The target was a bacterial BFN domain-containing protein.

Target sequence: MNKIELQVMAISRSVTQSANYAVVLGELSGPRRLPVIIGSTEAQAIAIAIEGMQGQRPLTHDLFKNTLETLRTELREVIISDLREGIFFARLVLDRDGEIIEVDSRTSDALALATRFECPIYTYENILESAGIVLEGDEEADEDDNMEMADRQPEKQKDTLSSFNVGELNHMLEEVLSQENYERAAEIRDELNRRKSN

Starting nanobody (both chains numbered sequentially): QVQLQESGGGLVQAGGSLRLSCAASGSGFEDLSLGWYRQAPGKQRELVAHSTMFGYGDYADSVKGRFTISRDNAKNTVYLQMNSLKPEDTAVYYCNAKNSVHRGNPKEYWGQGTQVTVSS

The predicted pose of the binder on its target:
């Protein structure tokens, strides 16, 4: 399978799963996004690395990086390689003096390490097809409808998506993507996909 | 849109303490990284303290052990507790907020600043 390179685009609090966060990965040269729900500890580890913060003492993923380096081992890349029953699987591709060693990893830990090593993050086409969200580069996603936005109540979201037709769901999907609410976008996409199988 | 307003600055003697506050208006405060910067006359603005959206803090070497950043998401407020103040801490202090991680379209917000003057 051909590898597709991703980058960390955003981290936001999960609205529907308290104590969880959405890490949004995006194609380097494409419109697709891959939202991954992770725990708060791992989300913090990723944010610390991306923001370039240095504490007084190494945290767990700093220690992990230091240990690999002390053992003459580099993290060459990480691959989000599988999605089984809603759980993402990743592989760490290590290089120890020319020997390639692959290690199973949670995606959250793989991302925390990749951001510290500054190595590429990859996935496969089938993962993006299954769990990805297409973000159109259309200028309509940037639309600034000041009149309607000024007159509207804050958007009310219902827990039950089954009460909306396909046209409504597609419109809602565009709205939540423009608001960078990727967790809600994934919920709407799953409902749309459910209807296609029927 | 986030708007930031600092308060709590003023004149204090060396060795004293001040607590700066920065109140945010708008939505999404809890998802923002928060920071305090300062700028002394004739110098570049420098980071003093930084907090992730999770509350993990980091500090400039010159203020470690003396300054503490904290956040209260219920009040949409970030604080800077400044203890053992020195004349070299004299500066305008700015509150900063930004999305924790965004590539391609970062949103960053600044307050207007509050003066802190430490006399010897």
């Amino acid at each position: 399978m051909n590898k597709i390179e991703l980058q960390v685009m955003a981290i936001s609090r999960s609205v529907t799963q308290s104590a969880n966060y959405a890490v949004v990965l995006g194609e380097l040269s494409g419109p697709r996004r891959l939202p991954v729900i992770i725990g708060s500890t791992e989300a913090q580890a990723i944010a610390i690395a991306i923001e370039g913060m240095q504490g007084q003492r190494p945290l767990t993923h700093d220690l992990f990086k230091n240990t690999l380096e002390t053992l003459r081992t580099e993290l060459r890349e990480v691959i989000i390689s599988d999605l089984r029953e809603g759980i993402f699987f990743a592989r760490l591709v290590l290089d120890r003096d020319g020997e390639i060693i692959e290690v199973d990893s949670r995606t959250s830990d793989a991302l925390a390490l990749a951001t510290r090593f500054e190595c590429p993050i990859y996935t496969y086409e089938n993962i993006l097809e299954s769990a990805g969200i297409v973000l159109e580069g259309d200028e309509e996603a940037d639309e600034d409808d000041n009149m309607e936005m000024a007159d509207r109540q804050p958007e009310k979201q219902k827990d039950t998506l089954s009460s909306f037709n396909v046209g409504e769901l597609n419109h809602m999907l565009e709205e939540v993507l423009s608001q960078e609410n990727y967790e809600r976008a994934a919920e709407i996409r799953d409902e749309l996909n459910r209807r296609k199988s029927n | 849109q986030v708007q930031l307003q600092e308060s709590g600055g003023g004149l204090v003697q060396a060795g004293g303490s001040l607590r700066l506050s920065c109140a945010a208006s708008g939505s999404g405060f809890e998802d923002l990284s928060l920071g305090w910067y300062r700028q002394a006359p004739g110098k570049q603005r420098e980071l003093v303290a930084h907090s992730t959206m999770f509350g993990y803090g980091d500090y400039a070497d010159s203020v470690k052990g003396r300054f503490t950043i904290s956040r209260d998401n219920a009040k949409n407020t970030v604080y800077l507790q400044m203890n053992s103040l020195k004349p070299e801490d004299t500066a305008v202090y700015y509150c900063n907020a930004k999305n924790s991680v965004h590539r391609g379209n970062p949103k960053e917000y600044w307050g207007q600043g509050t003066q802190v003057t430490v006399s010897s």

Structures and changes in binding were all computed, and none was measured.

The first mutant combined Phe54→Lys and Asp58→Thr in CDR2, and predicted binding was much weaker than for the starting design, which remained the baseline. Phe54 had lain against the target's Tyr21, Ala43, Gln44 and Ala47, while Asp58 hydrogen-bonded to the backbone of target Gln54. The mutant could not be placed reliably, and either replacement could have been responsible.

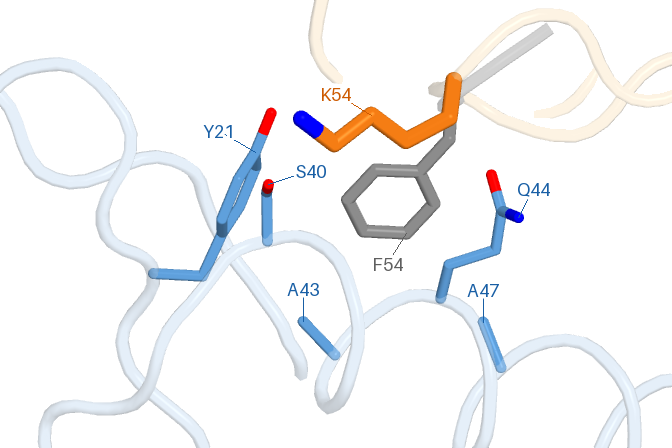
Phe54→Lys overlaid on the earlier pose, with the old side chain gray, the new one orange, and target Tyr21, Ser40, Ala43, Gln44 and Ala47 blue. Throughout, dashed lines are the polar contacts of just the one model drawn; the text goes by what most predictions agree on, which may be fewer bonds.

Ser33→Phe in CDR1 was predicted to improve binding and became the baseline. Serine had hydrogen-bonded to target Glu51, whereas the ring rested against Ala47, Ile50 and Glu51, probably covering more of the helix's nonpolar surface. The pose shifted, and Glu51 traded its hydrogen bond with the binder's Ser100 for a salt bridge with Lys98.

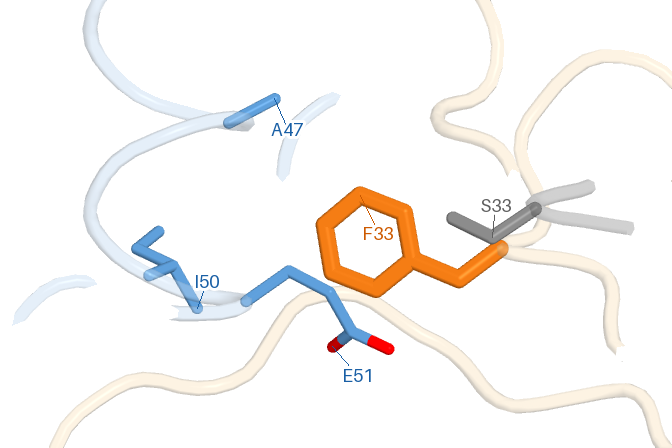
Ser33→Phe beside target Ala47, Ile50 and Glu51.

Ser51→Trp in CDR2 greatly weakened predicted binding and was dropped. Serine had only grazed target Met53, and the mutant had no dependable pose. The bulky indole may have disturbed the nanobody itself.

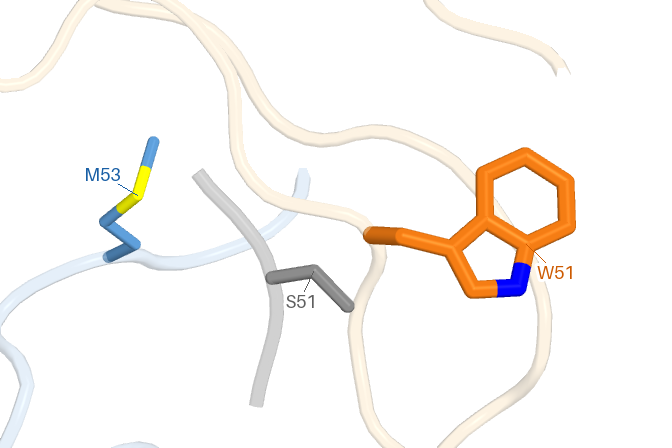
Ser51→Trp near target Met53.

With Lys98→Arg and His102→Tyr in CDR3, predicted binding was stronger, and both were kept. Arginine preserved the salt bridge to target Glu51. Histidine had touched target Ile50 and Thr115 and paired its backbone with Val8. In a shifted pose, tyrosine paired with Met9 and lay along the strand from Val8 to Ile11, still touching Ile50. The larger ring plausibly suited this hydrophobic patch, though the replacements were not tested separately.

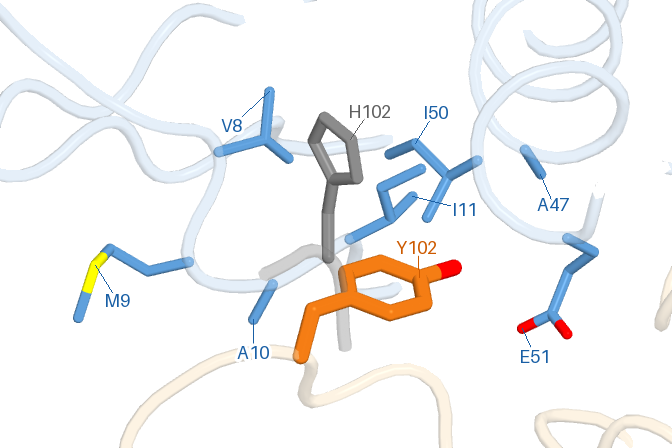
His102→Tyr with target Val8 to Ile11 and Ile50, the old binder overlaid on the new pose.

Ser100→Arg in CDR3 was predicted to impair binding severely and was discarded. Serine had hydrogen-bonded to the backbone of target Ile11 through both its hydroxyl and its own backbone. Arginine made only glancing contact with Met9, Ala10 and Ile11, suggesting that a long side chain fitted poorly against the strand.

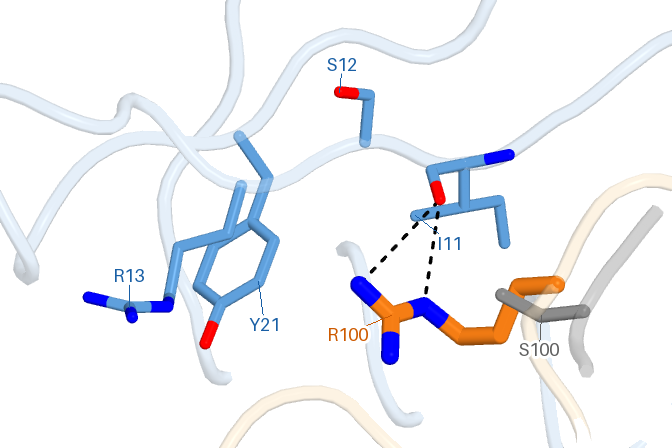
Ser100→Arg near target Ile11, Ser12, Arg13 and Tyr21.

Ser100→Lys gave much weaker predicted binding, leaving the baseline unchanged. Lysine lost the bonds to target Ile11 and lay against Ile50 and Glu51 instead. The pose moved, and the binder's Asp31 lost its salt bridge with target Arg13, so the disruption extended beyond CDR3.

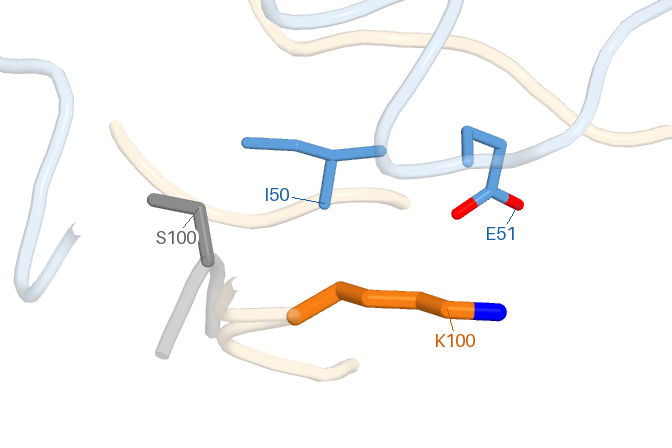
Ser100→Lys with target Ile50 and Glu51, the old binder overlaid on the new pose.

Met53→Thr with Phe54→Gln in CDR2 left predicted binding about the same, and neither was adopted. Threonine gave up methionine's contact with target Ile11 and only brushed Tyr21. Glutamine lost the ring's contacts with Tyr21 and Ala43 but stayed against Ser40 and Gln44, adding a hydrogen bond to the Ser40 backbone that may have offset the losses.

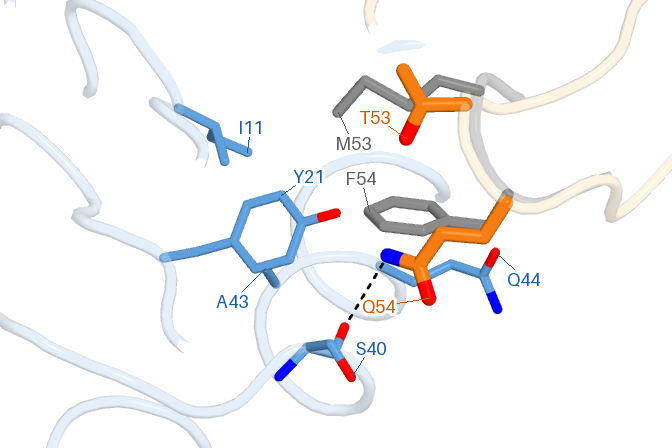
Met53→Thr and Phe54→Gln with target Ile11, Tyr21, Ser40, Ala43 and Gln44.

Lys107→Tyr in CDR3 was predicted to impair binding and was set aside. Lysine had formed a salt bridge with target Glu143, while the uncharged tyrosine found no lasting partner. The binder's Phe33 also lost contact with target Ala47.

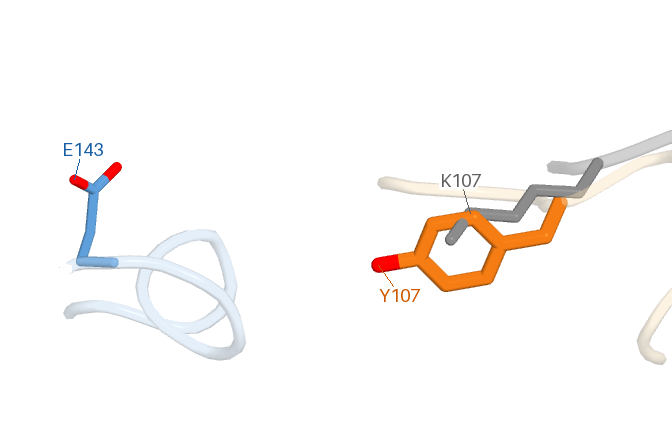
Lys107→Tyr near target Glu143.

For Gly104→Leu in CDR3, predicted binding was far weaker, so glycine stayed. It had made no persistent target contact, whereas leucine reached Met9, and the binder's Tyr102 lost contact with target Val8. This small exchange did not explain the size of the effect. The loop may have needed a backbone conformation that glycine adopts more easily.

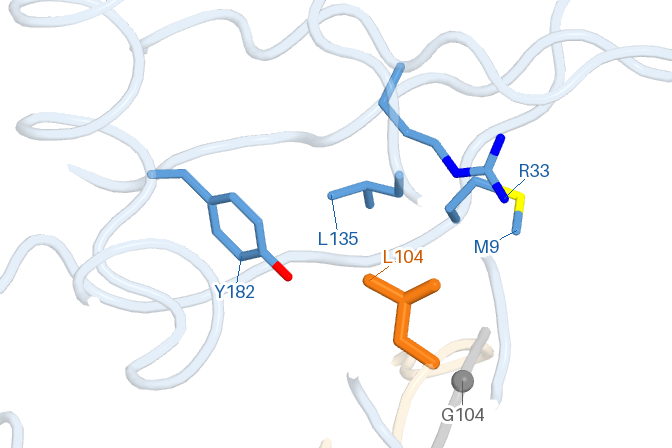
Gly104→Leu with target Met9, Arg33, Leu135 and Tyr182, the old binder overlaid on the new pose.

Phe54→Val weakened predicted binding and was not retained. Of the ring's contacts with target Tyr21, Ser40, Ala43 and Gln44, only the one with Gln44 survived. Valine apparently lacked both phenylalanine's reach and glutamine's ability to compensate with a hydrogen bond.

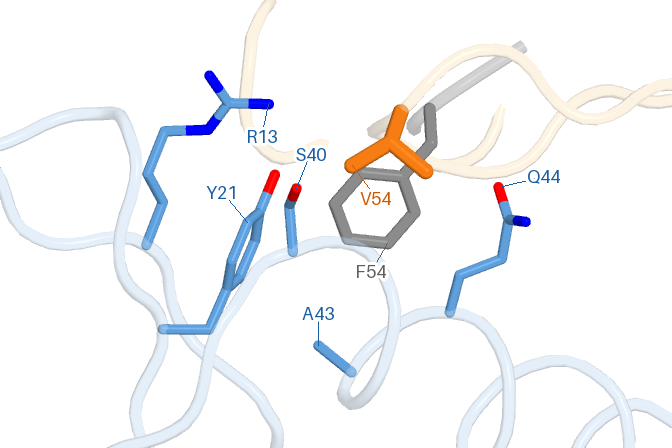
Phe54→Val with target Tyr21, Ser40, Ala43 and Gln44.

Asp31→Tyr in CDR1 and Val101→Ile in CDR3 together made predicted binding weaker and were dropped. Tyrosine lay along target Arg13, Ser14 and Val15 and hydrogen-bonded to the backbone of the latter two, but the salt bridges from the binder's Asp31 and Glu30 to Arg13 disappeared. Isoleucine loosened valine's contact with target Ala10. Lost charge pairing, poorer packing or both could have outweighed the new bonds.

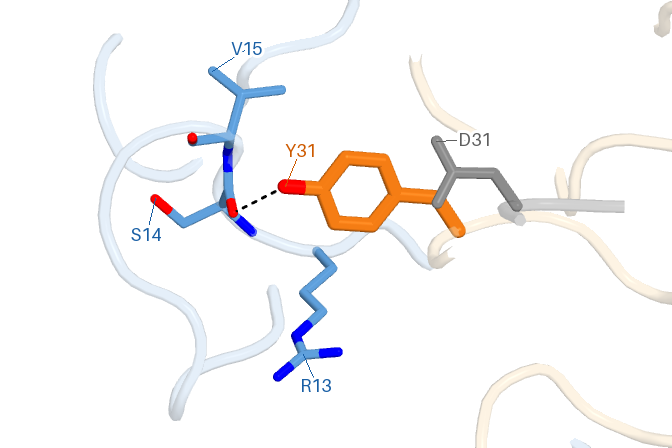
Asp31→Tyr beside target Arg13, Ser14 and Val15.

A mutant carrying Phe33→Ser and Tyr102→Leu was predicted to bind much more weakly and was rejected. Serine lost target Ala47 and scarcely reached Glu51. Leucine kept Val8, Ile50 and the backbone bond to Met9 but no longer covered Ala10 or Ile11. The binder's Arg98 also lost its salt bridge. Undoing the earlier gain at position 33 probably contributed, leaving leucine's share uncertain.

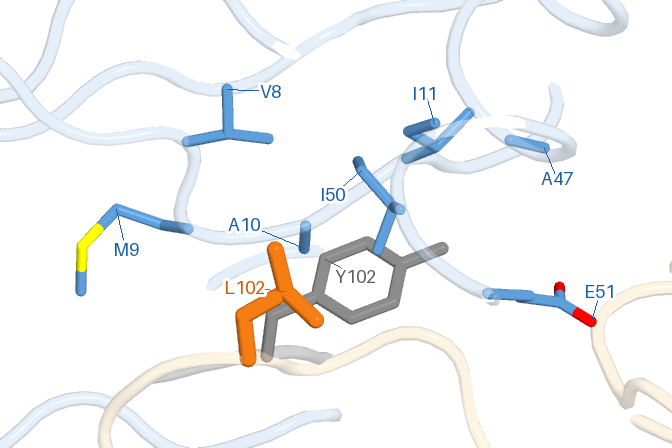
Tyr102→Leu with target Val8 to Ile11, Ala47, Ile50 and Glu51.

Met53→Trp with Tyr102→Lys produced no clear change in predicted binding, and the baseline stood. Tryptophan extended methionine's contact with target Ile11 to Tyr21, Ala43, Gln44 and Ala47, and hydrogen-bonded to Tyr21. Lysine left the target strand for Glu51 as the pose shifted, and the binder's Ser100 lost its backbone pairing with Ile11. Gains in CDR2 may have balanced losses in CDR3.

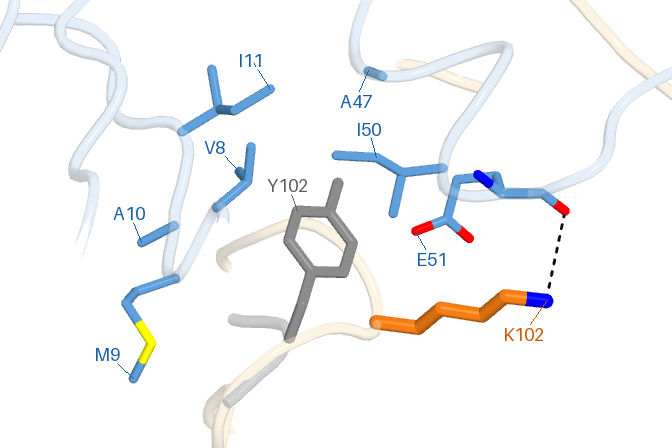
Tyr102→Lys with target Val8 to Ile11, Ala47, Ile50 and Glu51.

Ser100→Arg combined with Lys107→Arg was predicted to impair binding, and neither was carried forward. In a shifted pose, Arg100 kept a side-chain hydrogen bond to target Ile11 but lost the backbone pairing. Arg107 failed to maintain the salt bridge with target Glu143 despite retaining the positive charge.

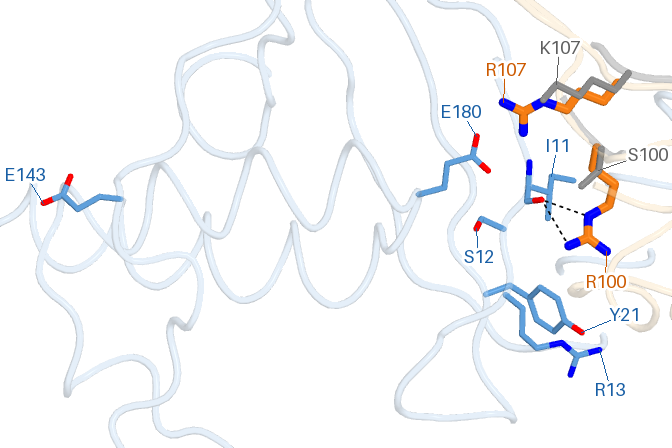
Ser100→Arg and Lys107→Arg with target Ile11, Arg13, Glu143 and Glu180.

Tyr102→Trp strengthened predicted binding and became the baseline. Tryptophan retained the contacts with target Val8, Ala10, Ile11 and Ile50 and the backbone bond to Met9, while adding contact with Ala47 and a hydrogen bond to Glu51. The indole seemed well suited to spanning strand and helix, offering a broad nonpolar face and an NH donor for the carboxylate.

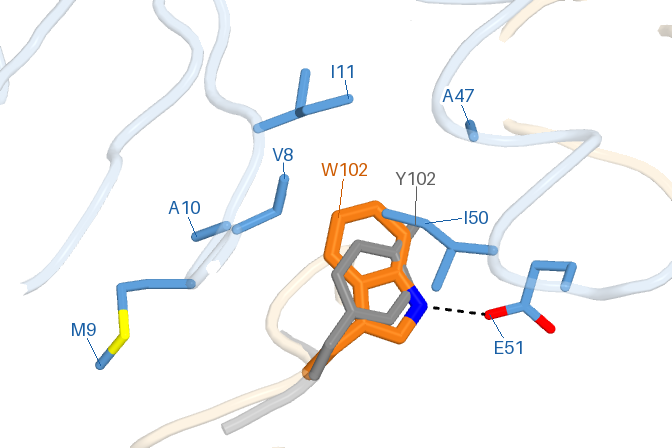
Tyr102→Trp with target Val8 to Ile11, Ala47, Ile50 and Glu51.

Predicted binding was much weaker with Thr52→Pro in CDR2, which was discarded. Both residues touched target Met53, and although the binder's Ser100 lost a hydrogen bond to target Ile11, the contacts offered little explanation. Proline's rigid ring and missing backbone NH may have strained the loop.

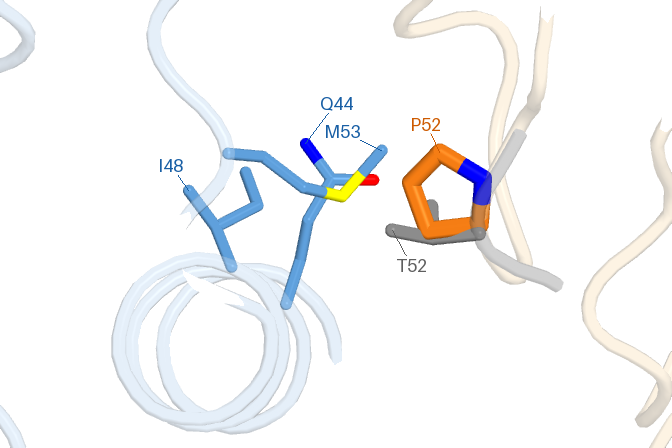
Thr52→Pro near target Gln44, Ile48 and Met53.

Asp58→Leu in CDR2 with Val101→Ile in CDR3 was predicted to impair binding greatly, and the baseline was kept. Leucine still touched target Met53 but could not reproduce aspartate's hydrogen bond to the Gln54 backbone. As the pose shifted, position 101 moved from target Ala10 to Ala47 and Ile50. Both positions had figured in earlier losses, but neither was ever changed alone.

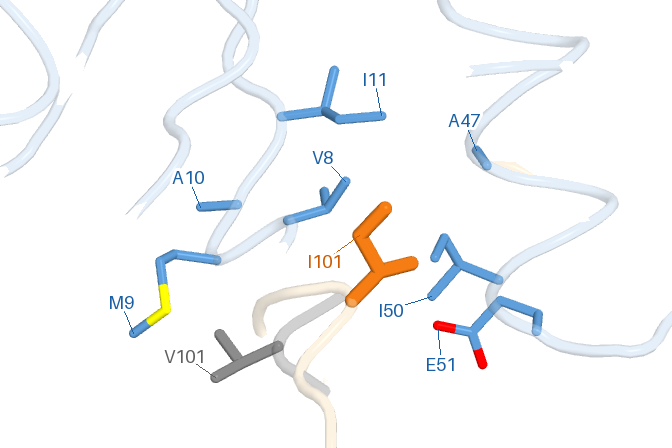
Val101→Ile with target Val8 to Ile11, Ala47, Ile50 and Glu51.

The best design carried Ser33→Phe, Lys98→Arg and His102→Trp, and its predicted binding was much stronger than at the start, with a confidently modelled interface.

Final sequence: QVQLQESGGGLVQAGGSLRLSCAASGSGFEDLFLGWYRQAPGKQRELVAHSTMFGYGDYADSVKGRFTISRDNAKNTVYLQMNSLKPEDTAVYYCNARNSVWRGNPKEYWGQGTQVTVSS

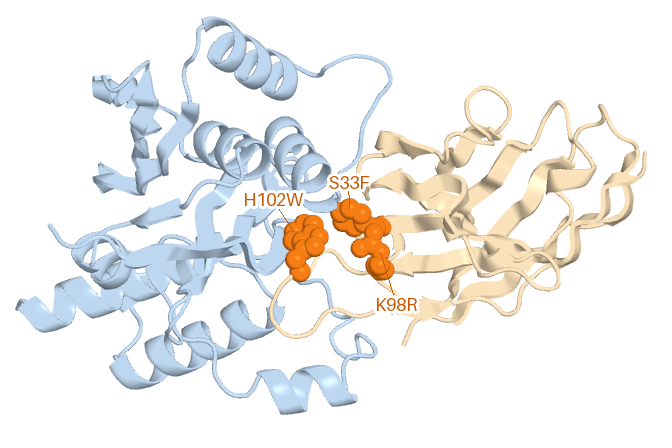
The final complex, with the target pale blue, the binder pale orange and side chains differing from the start as orange spheres.

The predictions favored a binder that paired CDR3 with the target strand from Gln7 to Ile11 and covered the adjacent helix with aromatic side chains. Phe33 suited target Ala47, while Trp102 spanned both elements and shared Glu51 with Arg98. Small, polar Ser100 held the backbone of target Ile11, with Val101 against Ala10 and Arg103 bonded to Gln7 and Met9. In CDR2, position 54 appeared to need a broad ring or a compensating hydrogen bond near target Ser40, and Tyr56 covered target Ile48, Met53 and Leu59. Acidic side chains suited the edges, with Asp31 at target Arg13 and Asp58 at the Gln54 backbone, although the evidence came from paired replacements. Lys107 was preferred to the alternatives tried, even though its salt bridge was not among the final contacts.

The predictions argued against long basic residues at binder position 100, valine at 54, proline at 52, and bulk in place of Ser51 or Gly104, even though those two residues scarcely met the target.